Side-chain changes in a minibinder against ribosome-binding factor A

Our target was ribosome-binding factor A from Micrococcaceae, a bacterial protein that helps the small ribosomal subunit mature. The site spanned several strands, the loops beside them and the flanking helices, and we began with a 63-residue minibinder of two helices joined by a loop.

The target sequence, possibly one domain of the protein: MADSARAARLAKRVQVLMAQSLRTVIKDERIDNVTVTDARVTNDLQHATVYYTVFGEGEIKAEIAEMLAKRTGALRKELGRNLTIRLTPTLAFVADEIPESASLLNELLAKAKEKDAEVASLREGKTHAGDADPYKKDDEDEEA

The starting binder: QSKTARQIRQLIYILIILLRQYIKVVEEEEGEDEEEKEEFLKYVQQEYQHNQKKLRKVIAAAQ

Predicted starting complex, target first:
């Protein structure tokens, strides 16, 4: 019998695995505009829903939705290769829409700006950036 | 163009979501595998940096 704690742990694994698998299964540059924002799994561990948002204008949201729908089977197969449970959950992809309320978005933005220095400080304190790596990333504002 | 304003809103929304996910996982250290947590945080960091660079470019182009 699955419980909510087991479903929550599996959901987190699904989120990580799907974020990684999108780029390996879907060989299309448009996938770079997709951000996986959440994942949820039913308590019986049989159904997973992956939430994503799309950066871009025009038809790209519809194109991504179609691409994900067509490749759901391949993505589920990849998920099953990386899970240790007997049955791979079904996959559904649901687009996460930007809030229409300007006040809510502004409030979230204000909180993010206030927390940004605090979170950046936490990330700077991370060990892998200062673990004596000869890699000199003195161009932290450089783009890919 | 209003296209630029929409792009900025999209990227800010993405960054807020990623920040929330980062904080949530940092706070959820109970009973979880450290390797899975580290892998998740690394992924979120990479996505955050990717979208942050996009935002910087969009803002710079708007000036």
């Amino acid at each position: 019998m699955a419980d909510s704690a087991r479903a929550a742990r599996l959901a987190k694994r699904v989120q990580v695995l799907m974020a990684q698998s999108l780029r390996t299964v879907i060989k299309d540059e448009r996938i770079d505009n997709v951000t996986v924002t959440d994942a949820r799994v039913t308590n019986d561990l049989q159904h997973a829903t992956v939430y994503y948002t799309v950066f871009g204008e025009g038809e790209i949201k519809a194109e991504i939705a179609e691409m994900l729908a067509k490749r759901t089977g391949a993505l589920r197969k990849e998920l099953g290769r990386n899970l240790t449970i007997r049955l791979t959950p079904t996959l559904a992809f649901v687009a996460d829409e930007i809030p229409e309320s300007a006040s809510l978005l502004n409030e979230l933005l204000a909180k993010a700006k206030e927390k940004d220095a605090e979170v950046a400080s936490l990330r700077e304190g991370k060990t892998h950036a200062g673990d004596a790596d000869p890699y000199k990333k003195d161009d932290e504002d450089e783009e890919a | 163009q209003s296209k630029t304003a929409r792009q900025i809103r999209q990227l800010i929304y993405i960054l807020i979501i990623l920040l929330r996910q980062y904080i949530k996982v940092v706070e959820e250290e109970e009973g979880e595998d450290e390797e899975e947590k580290e892998e998740f945080l690394k992924y979120v960091q990479q996505e955050y940096q990717h979208n942050q660079k996009k935002l910087r470019k969009v803002i710079a182009a708007a000036q």

Nothing here was measured; every structure and every effect on binding was predicted. Each variant was compared with the parent sequence, meaning the best design up to that point, and all changes were in the binder.

1. Lys54Trp left the modelled interaction about as strong as before. In the second helix, the lysine had hydrogen-bonded to target Asn33 and rested against target Phe55. Tryptophan kept only the Phe55 contact, and binder Tyr13 lost its hydrogen bond to target Asp96. Aromatic packing may have offset those losses, but the change was not kept.

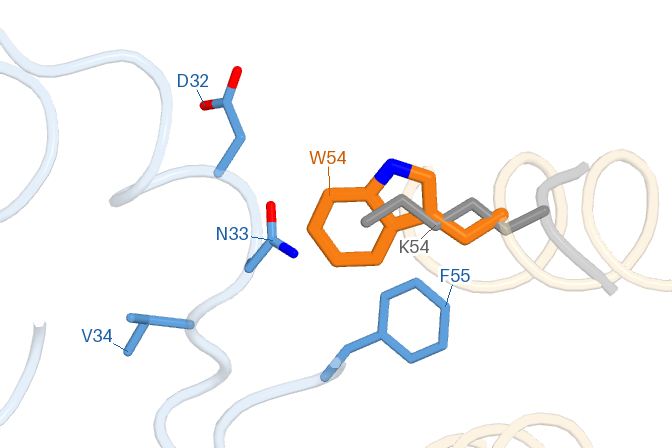
Lys54Trp, with the old side chain in gray, the new one in orange, and target Asp32, Asn33, Val34 and Phe55 in blue. The close-ups each come from a single predicted structure, whose polar contacts are dashed; the discussion ignores those that don't recur across predictions.

2. Glu39Asp was computed to be unfavorable. This second-helix glutamate had leaned on target Val16, whereas aspartate found no lasting partner and the binder shifted. Since the charge was the same, the likely cause was the loss of one methylene group's reach.

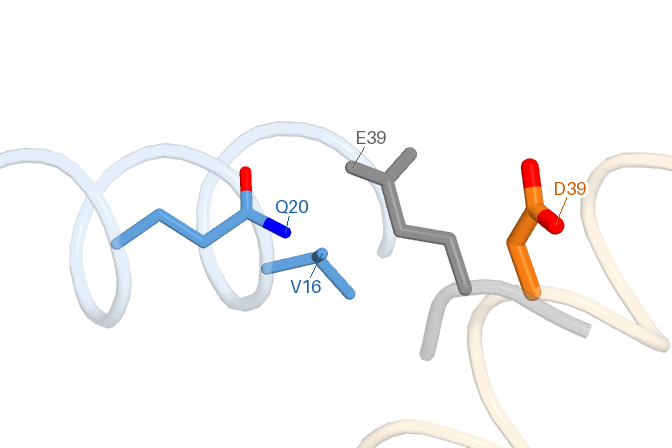
Glu39Asp beside target Val16 and Gln20.

3. Ile14Met, in the first helix, was expected to hurt. Isoleucine had sat on the target's strands at Thr35 and Thr53; methionine left Thr35 and lay along Thr53, Val54 and Phe55. New contacts appeared elsewhere, but binder Lys54 came off target Phe55 and binder Glu39 off target Val16. A compact, branched side chain probably fitted the two threonines better.

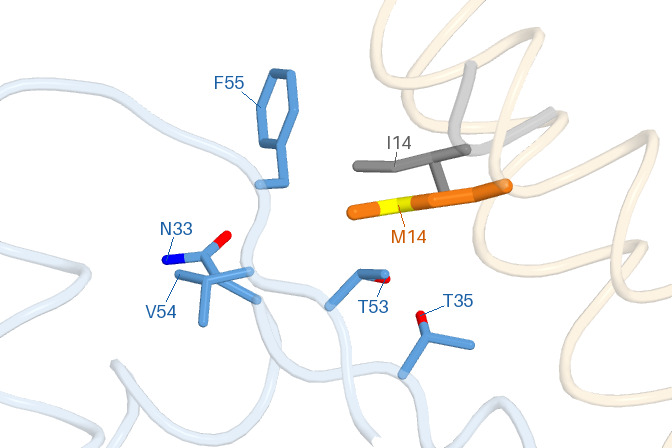
Ile14Met with target Thr35, Thr53, Val54 and Phe55.

4. With Tyr48Glu, the modelled interaction got weaker. Neither residue at this second-helix position held a stable contact with the target, so direct contacts did not explain the result. Elsewhere, binder His50 met target Asp32, and binder Tyr13 lost its bond to target Asp96. Replacing a ring with a charge may have acted indirectly.

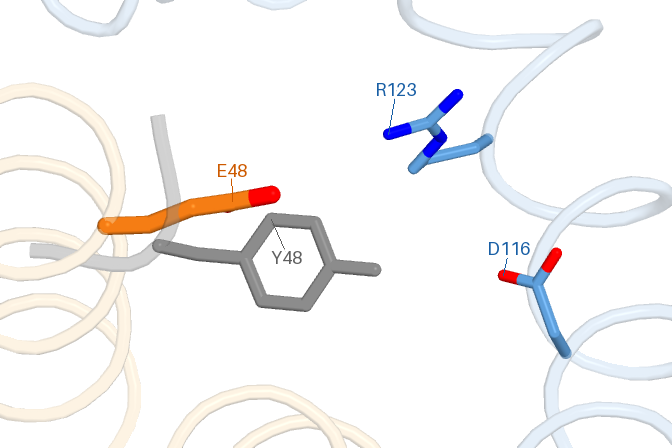
Tyr48Glu with target Asp116 and Arg123.

5. Ile16Met was computed to be about neutral. Isoleucine in the first helix had touched both Leu108 and Leu109 on a target helix, while methionine, with the binder repositioned, touched only Leu108. This greasy patch seemed to accept either nonpolar side chain, and the parent sequence stood.

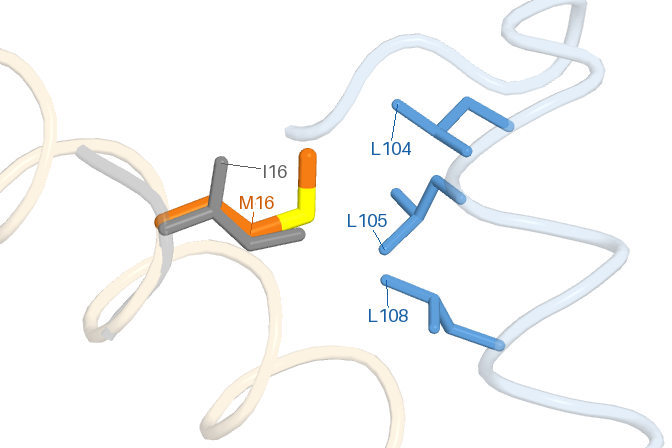
Ile16Met with target Leu104, Leu105 and Leu108, the old binder overlaid on the new pose.

6. Gln21Ser made little predicted difference. The first-helix glutamine had hydrogen-bonded to target Gln15 and the backbone of target Thr37, and the much shorter serine only grazed Thr37. A new salt bridge between binder Glu32 and target Arg9 may have compensated. Glutamine stayed in the parent sequence.

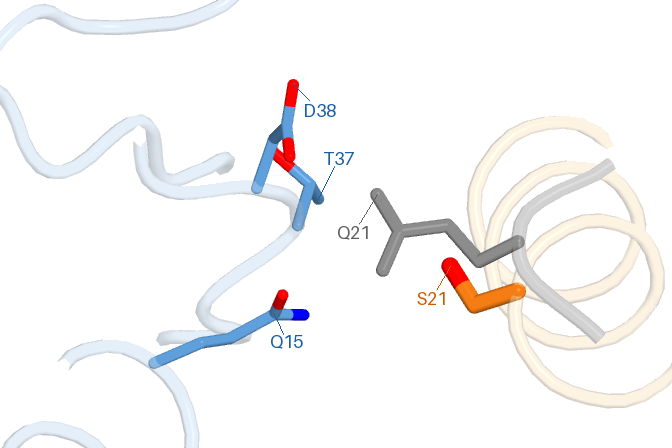
Gln21Ser near target Gln15, Thr37 and Asp38.

7. Glu47Gln was computed to be strongly unfavorable. From the second helix, glutamate had formed a salt bridge with target Arg23, which the neutral amide scarcely brushed. The binder moved, and its Gln21, Glu39 and Phe40 lost contacts with target Gln15, Val16 and Lys12, respectively. Glutamate and glutamine are nearly the same size, so we can infer that the charge had helped hold the binder in place.

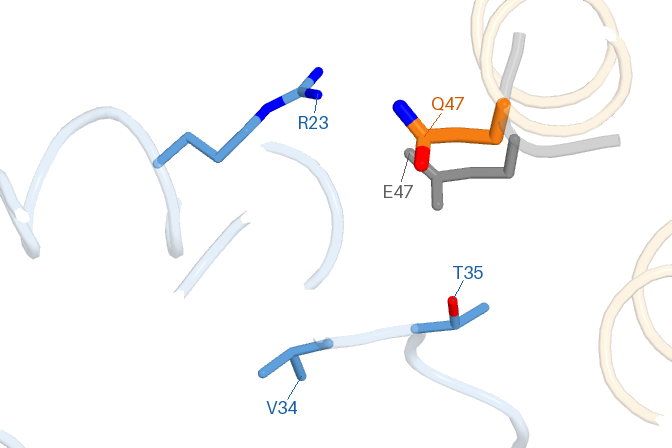
Glu47Gln with target Arg23, Val34 and Thr35.

8. Gln52Leu made the modelled interaction stronger, and this variant became the parent sequence. Neither side chain engaged the target consistently, so its own contacts offered no explanation. Leucine favors helices and may have steadied the second helix or its packing against the first. The binder did settle differently, and in the new parent sequence its Tyr43, His50 and Asn51 all made hydrogen bonds to the target.

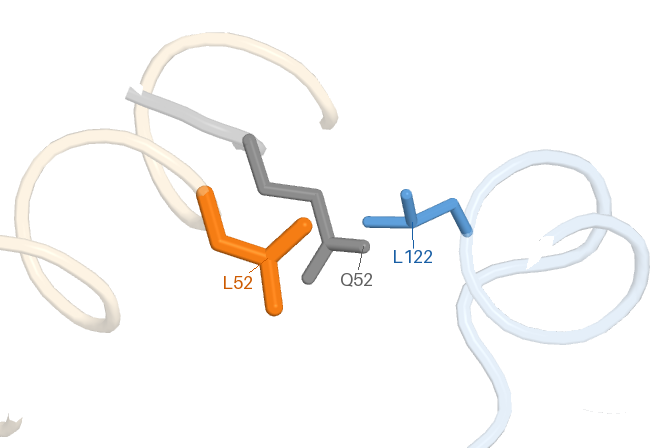
Gln52Leu with target Leu122.

9. Glu47Asp, made on the parent sequence carrying Leu52, was expected to hurt. Aspartate kept the charge but lost the bridge to target Arg23 and merely skimmed target Thr35. Binder Glu36, Phe40 and Tyr43 also gave up interactions with target Arg9, Lys12 and Gln15. Together with the glutamine result, this suggested that the position needed both a negative charge and the length to deliver it.

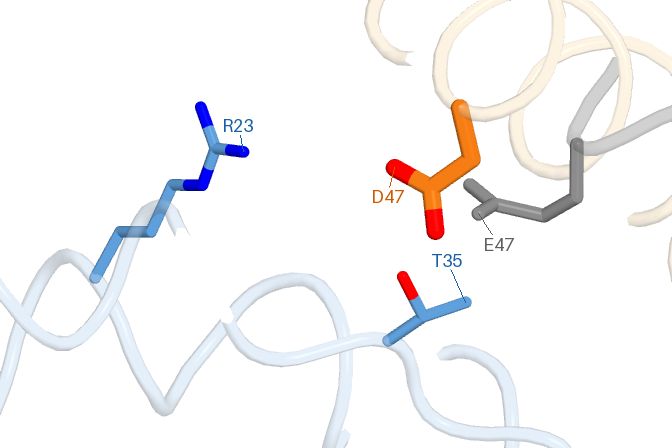
Glu47Asp with target Arg23 and Thr35.

10. Gln10Tyr weakened the modelled interaction. In the first helix, glutamine had lain against target Phe55 and hydrogen-bonded to the backbone of target Gly56. Tyrosine traded both for contact with target Ile98 as the binder shifted. The rigid ring presumably could not meet that loop backbone as the flexible amide had.

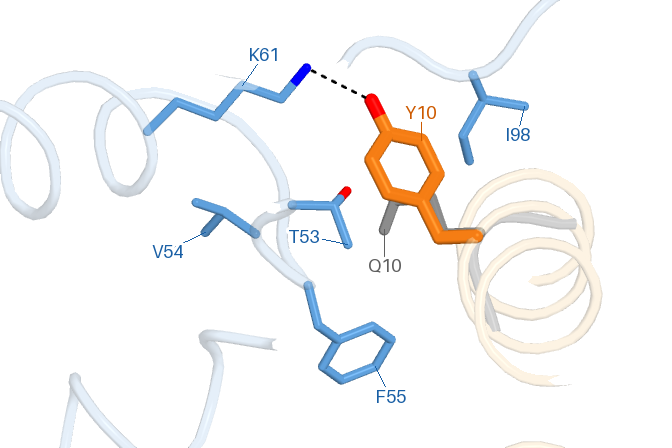
Tyr in place of Gln (Gln10Tyr) with target Thr53, Phe55 and Ile98, the old binder overlaid on the new pose.

11. Tyr43Ile was expected neither to help nor to hurt. This second-helix tyrosine had covered target Gln15, Val16 and Ala19, with hydrogen bonds to Gln15 and the backbone of target Val36. Isoleucine, in a shifted pose, touched target Val16 and Gln20, while binder Glu36 stopped packing against target Arg13. Nonpolar contact may have sufficed here, though the change was not adopted.

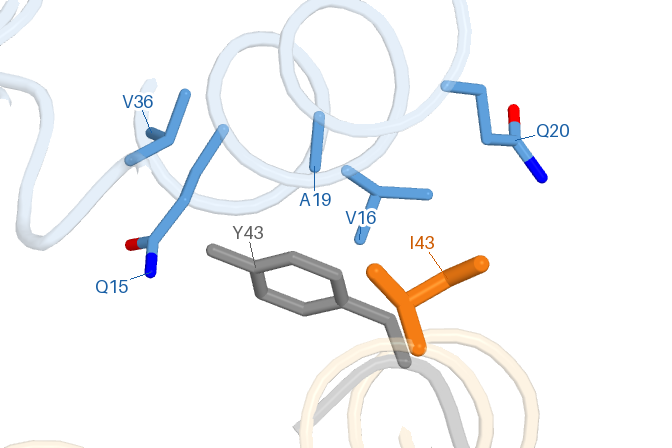
Tyr43Ile among target Gln15, Val16, Ala19, Gln20 and Val36.

12. Tyr48Phe came out level with the parent sequence in the predictions and was set aside. Tyrosine had only just reached target Leu122; phenylalanine settled against it, the binder moved, and binder Gln10 gained contact with target Ile98. Given the earlier result with glutamate, the ring appeared to matter more than its hydroxyl.

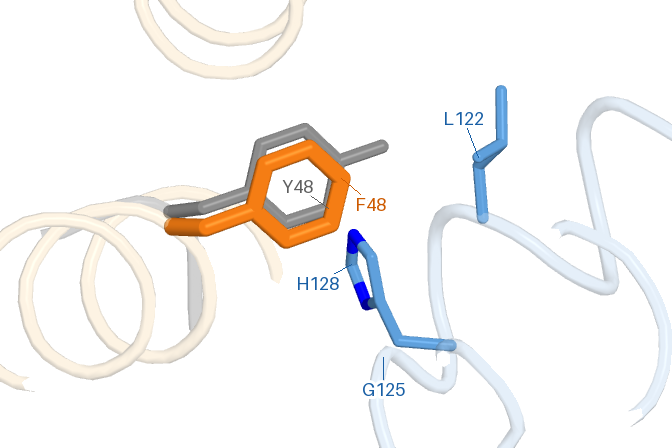
Tyr48Phe with target Leu122, Gly125 and His128.

13. Glu28Asn had no clear computed effect, so glutamate remained. The change removed a salt bridge from the binder's loop to target Lys12, and asparagine made no lasting contact, although binder Lys54 picked up target Asp32. A charge pair on a loop may be worth little when water competes for both partners.

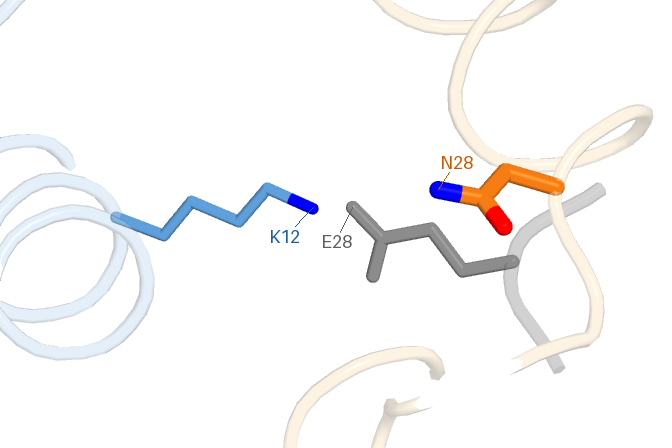
Glu28Asn with target Lys12.

14. His50Ile was computed to be unfavorable. Histidine in the second helix had hydrogen-bonded to the backbone of target Asp32, which isoleucine's side chain cannot do. The binder shifted, and despite some new packing elsewhere, its Asn51 and Lys54 lost their bonds to target Thr35 and Asn33. These neighboring polar contacts probably supported one another.

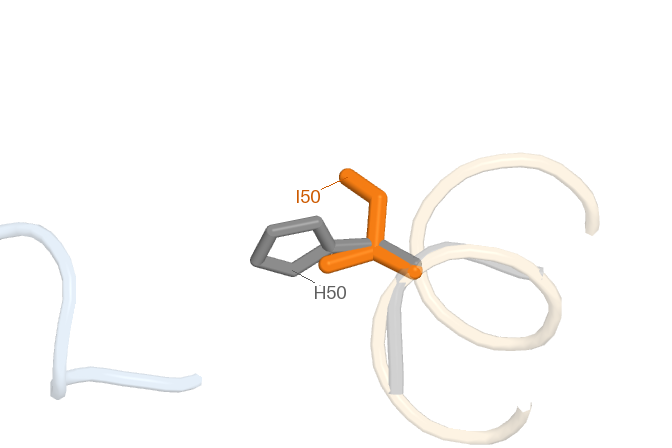
His50Ile, with the old binder overlaid on the new pose and no target residue near enough to draw.

15. After Arg56Asn, the modelled interaction was essentially unchanged, and the parent sequence was retained. Neither residue, late in the second helix, had a steady partner on the target, and the one gain was binder Gln10 touching target Ile98. That fitted a position lying outside the interface.

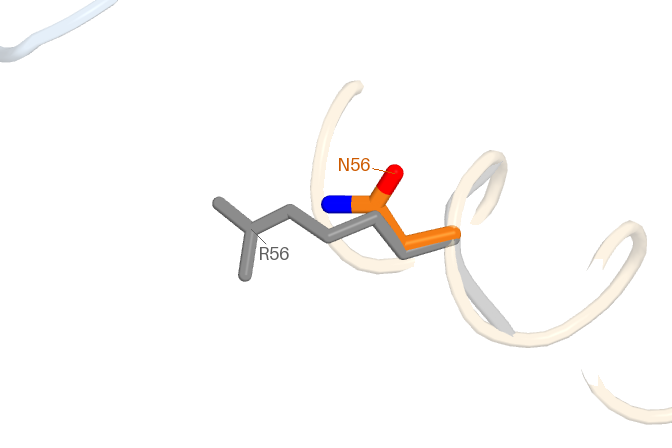
Arg56Asn, with the old binder superimposed on the new pose and no target residue within drawing range.

16. Ile14Lys was expected to hurt. Lysine left target Thr35 and Thr53 and bonded to the backbone of target Asp32, bringing its positive charge close to target Arg23. The displaced binder made new contacts through its Arg9 and Gln10, but its Gln7 and Leu11 came off target Phe55, and Gln10 lost the backbone of target Gly56. As with methionine, a longer, unbranched chain seemed a poor match for the threonines, here with possible repulsion added.

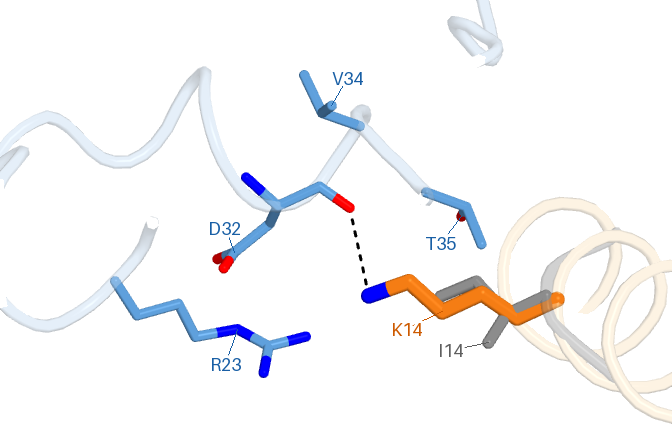
Ile14Lys with target Arg23, Asp32, Val34 and Thr35, the old binder overlaid on the new pose.

17. Arg6Asp was computed to be roughly neutral and was not carried forward. Early in the first helix, it replaced a salt bridge to target Glu57 with two negative charges close together. The binder adjusted, however, bringing its Arg9 onto target Glu100, with a backbone hydrogen bond, and its Gln10 onto target Ile98. Those gains may have balanced the repulsion.

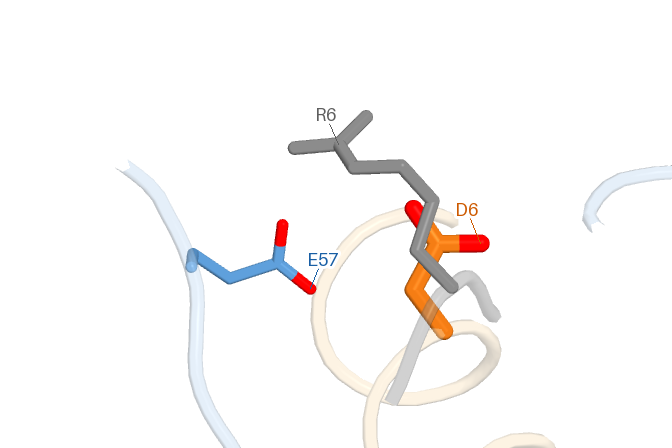
Arg6Asp beside target Glu57.

18. With Leu11Trp, the modelled interaction got much weaker. Both side chains reached target Phe55 from the first helix, but with tryptophan, binder Lys54 lost target Asn33 and Phe55, and binder Leu18 lost target Thr35. Binder Arg20 also ended up near the like charge of target Lys111. The bulky indole probably kept its own contact at the expense of the surrounding fit.

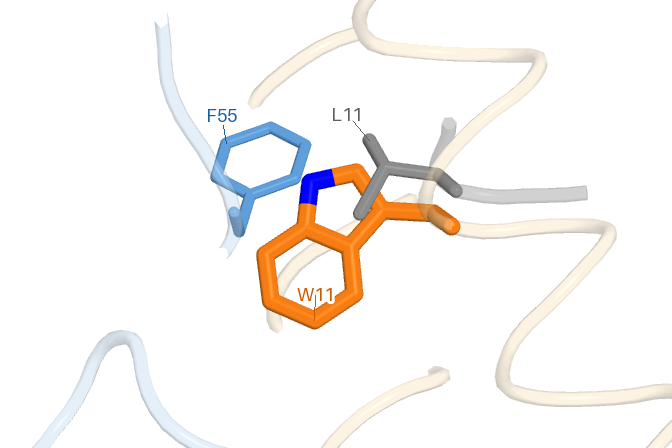
Leu11Trp beside target Phe55.

19. Gln21Asn was computed to be favorable and was kept. Asparagine preserved the hydrogen bonds to target Gln15 and the backbone of target Thr37, while binder Asp33 lost a salt bridge to target Arg9, so contacts alone did not explain the gain. Perhaps the shorter amide gave up less freedom to make the same bonds, whereas serine had been too short to make them.

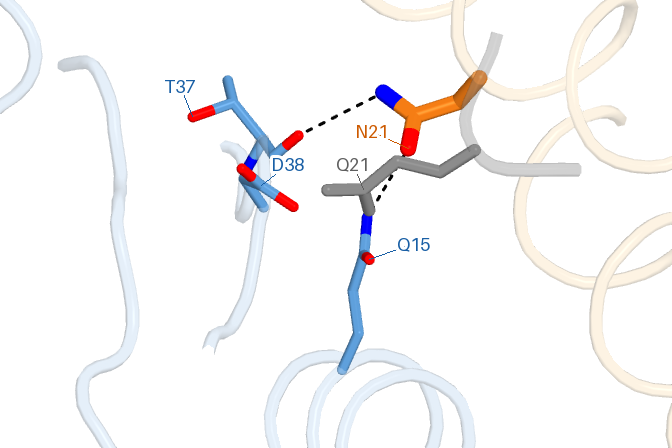
Gln21Asn near target Gln15, Thr37 and Asp38.

The best design overall therefore carried Gln52Leu + Gln21Asn. Its modelled interaction was far stronger than that of the starting binder, and its interface was predicted with confidence.

The final binder: QSKTARQIRQLIYILIILLRNYIKVVEEEEGEDEEEKEEFLKYVQQEYQHNLKKLRKVIAAAQ

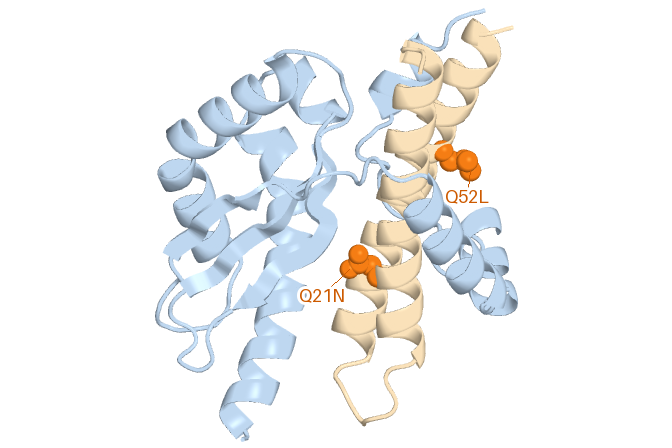
The whole final complex, with the target in pale blue, the binder in pale orange and the side chains of Gln52Leu + Gln21Asn as orange spheres.

So what did this target want from a binder? On the first helix, the predictions favored moderately sized nonpolar side chains: Leu11 against target Phe55, and branched Ile14 over target Thr35 and Thr53. They also favored amides that could reach the target's backbone, with Gln10 at Gly56 and the shorter Asn21 at Thr37.

On the second helix, they favored a full-length glutamate at position 47 facing target Arg23, a hydrogen-bonding histidine at 50, glutamate over aspartate at 39, an aromatic ring at 48, and leucine at 52, even without direct contact. Binder positions 6, 16, 28, 43, 54 and 56 each tolerated the one replacement tried.

Above all, the predictions argued against neutralizing binder Glu47 or putting a bulky ring in place of Leu11. They also disfavored shortening Glu47, placing a long or positively charged chain at position 14, and giving up the hydrogen bonds that positions 10 and 50 made to the target's backbone.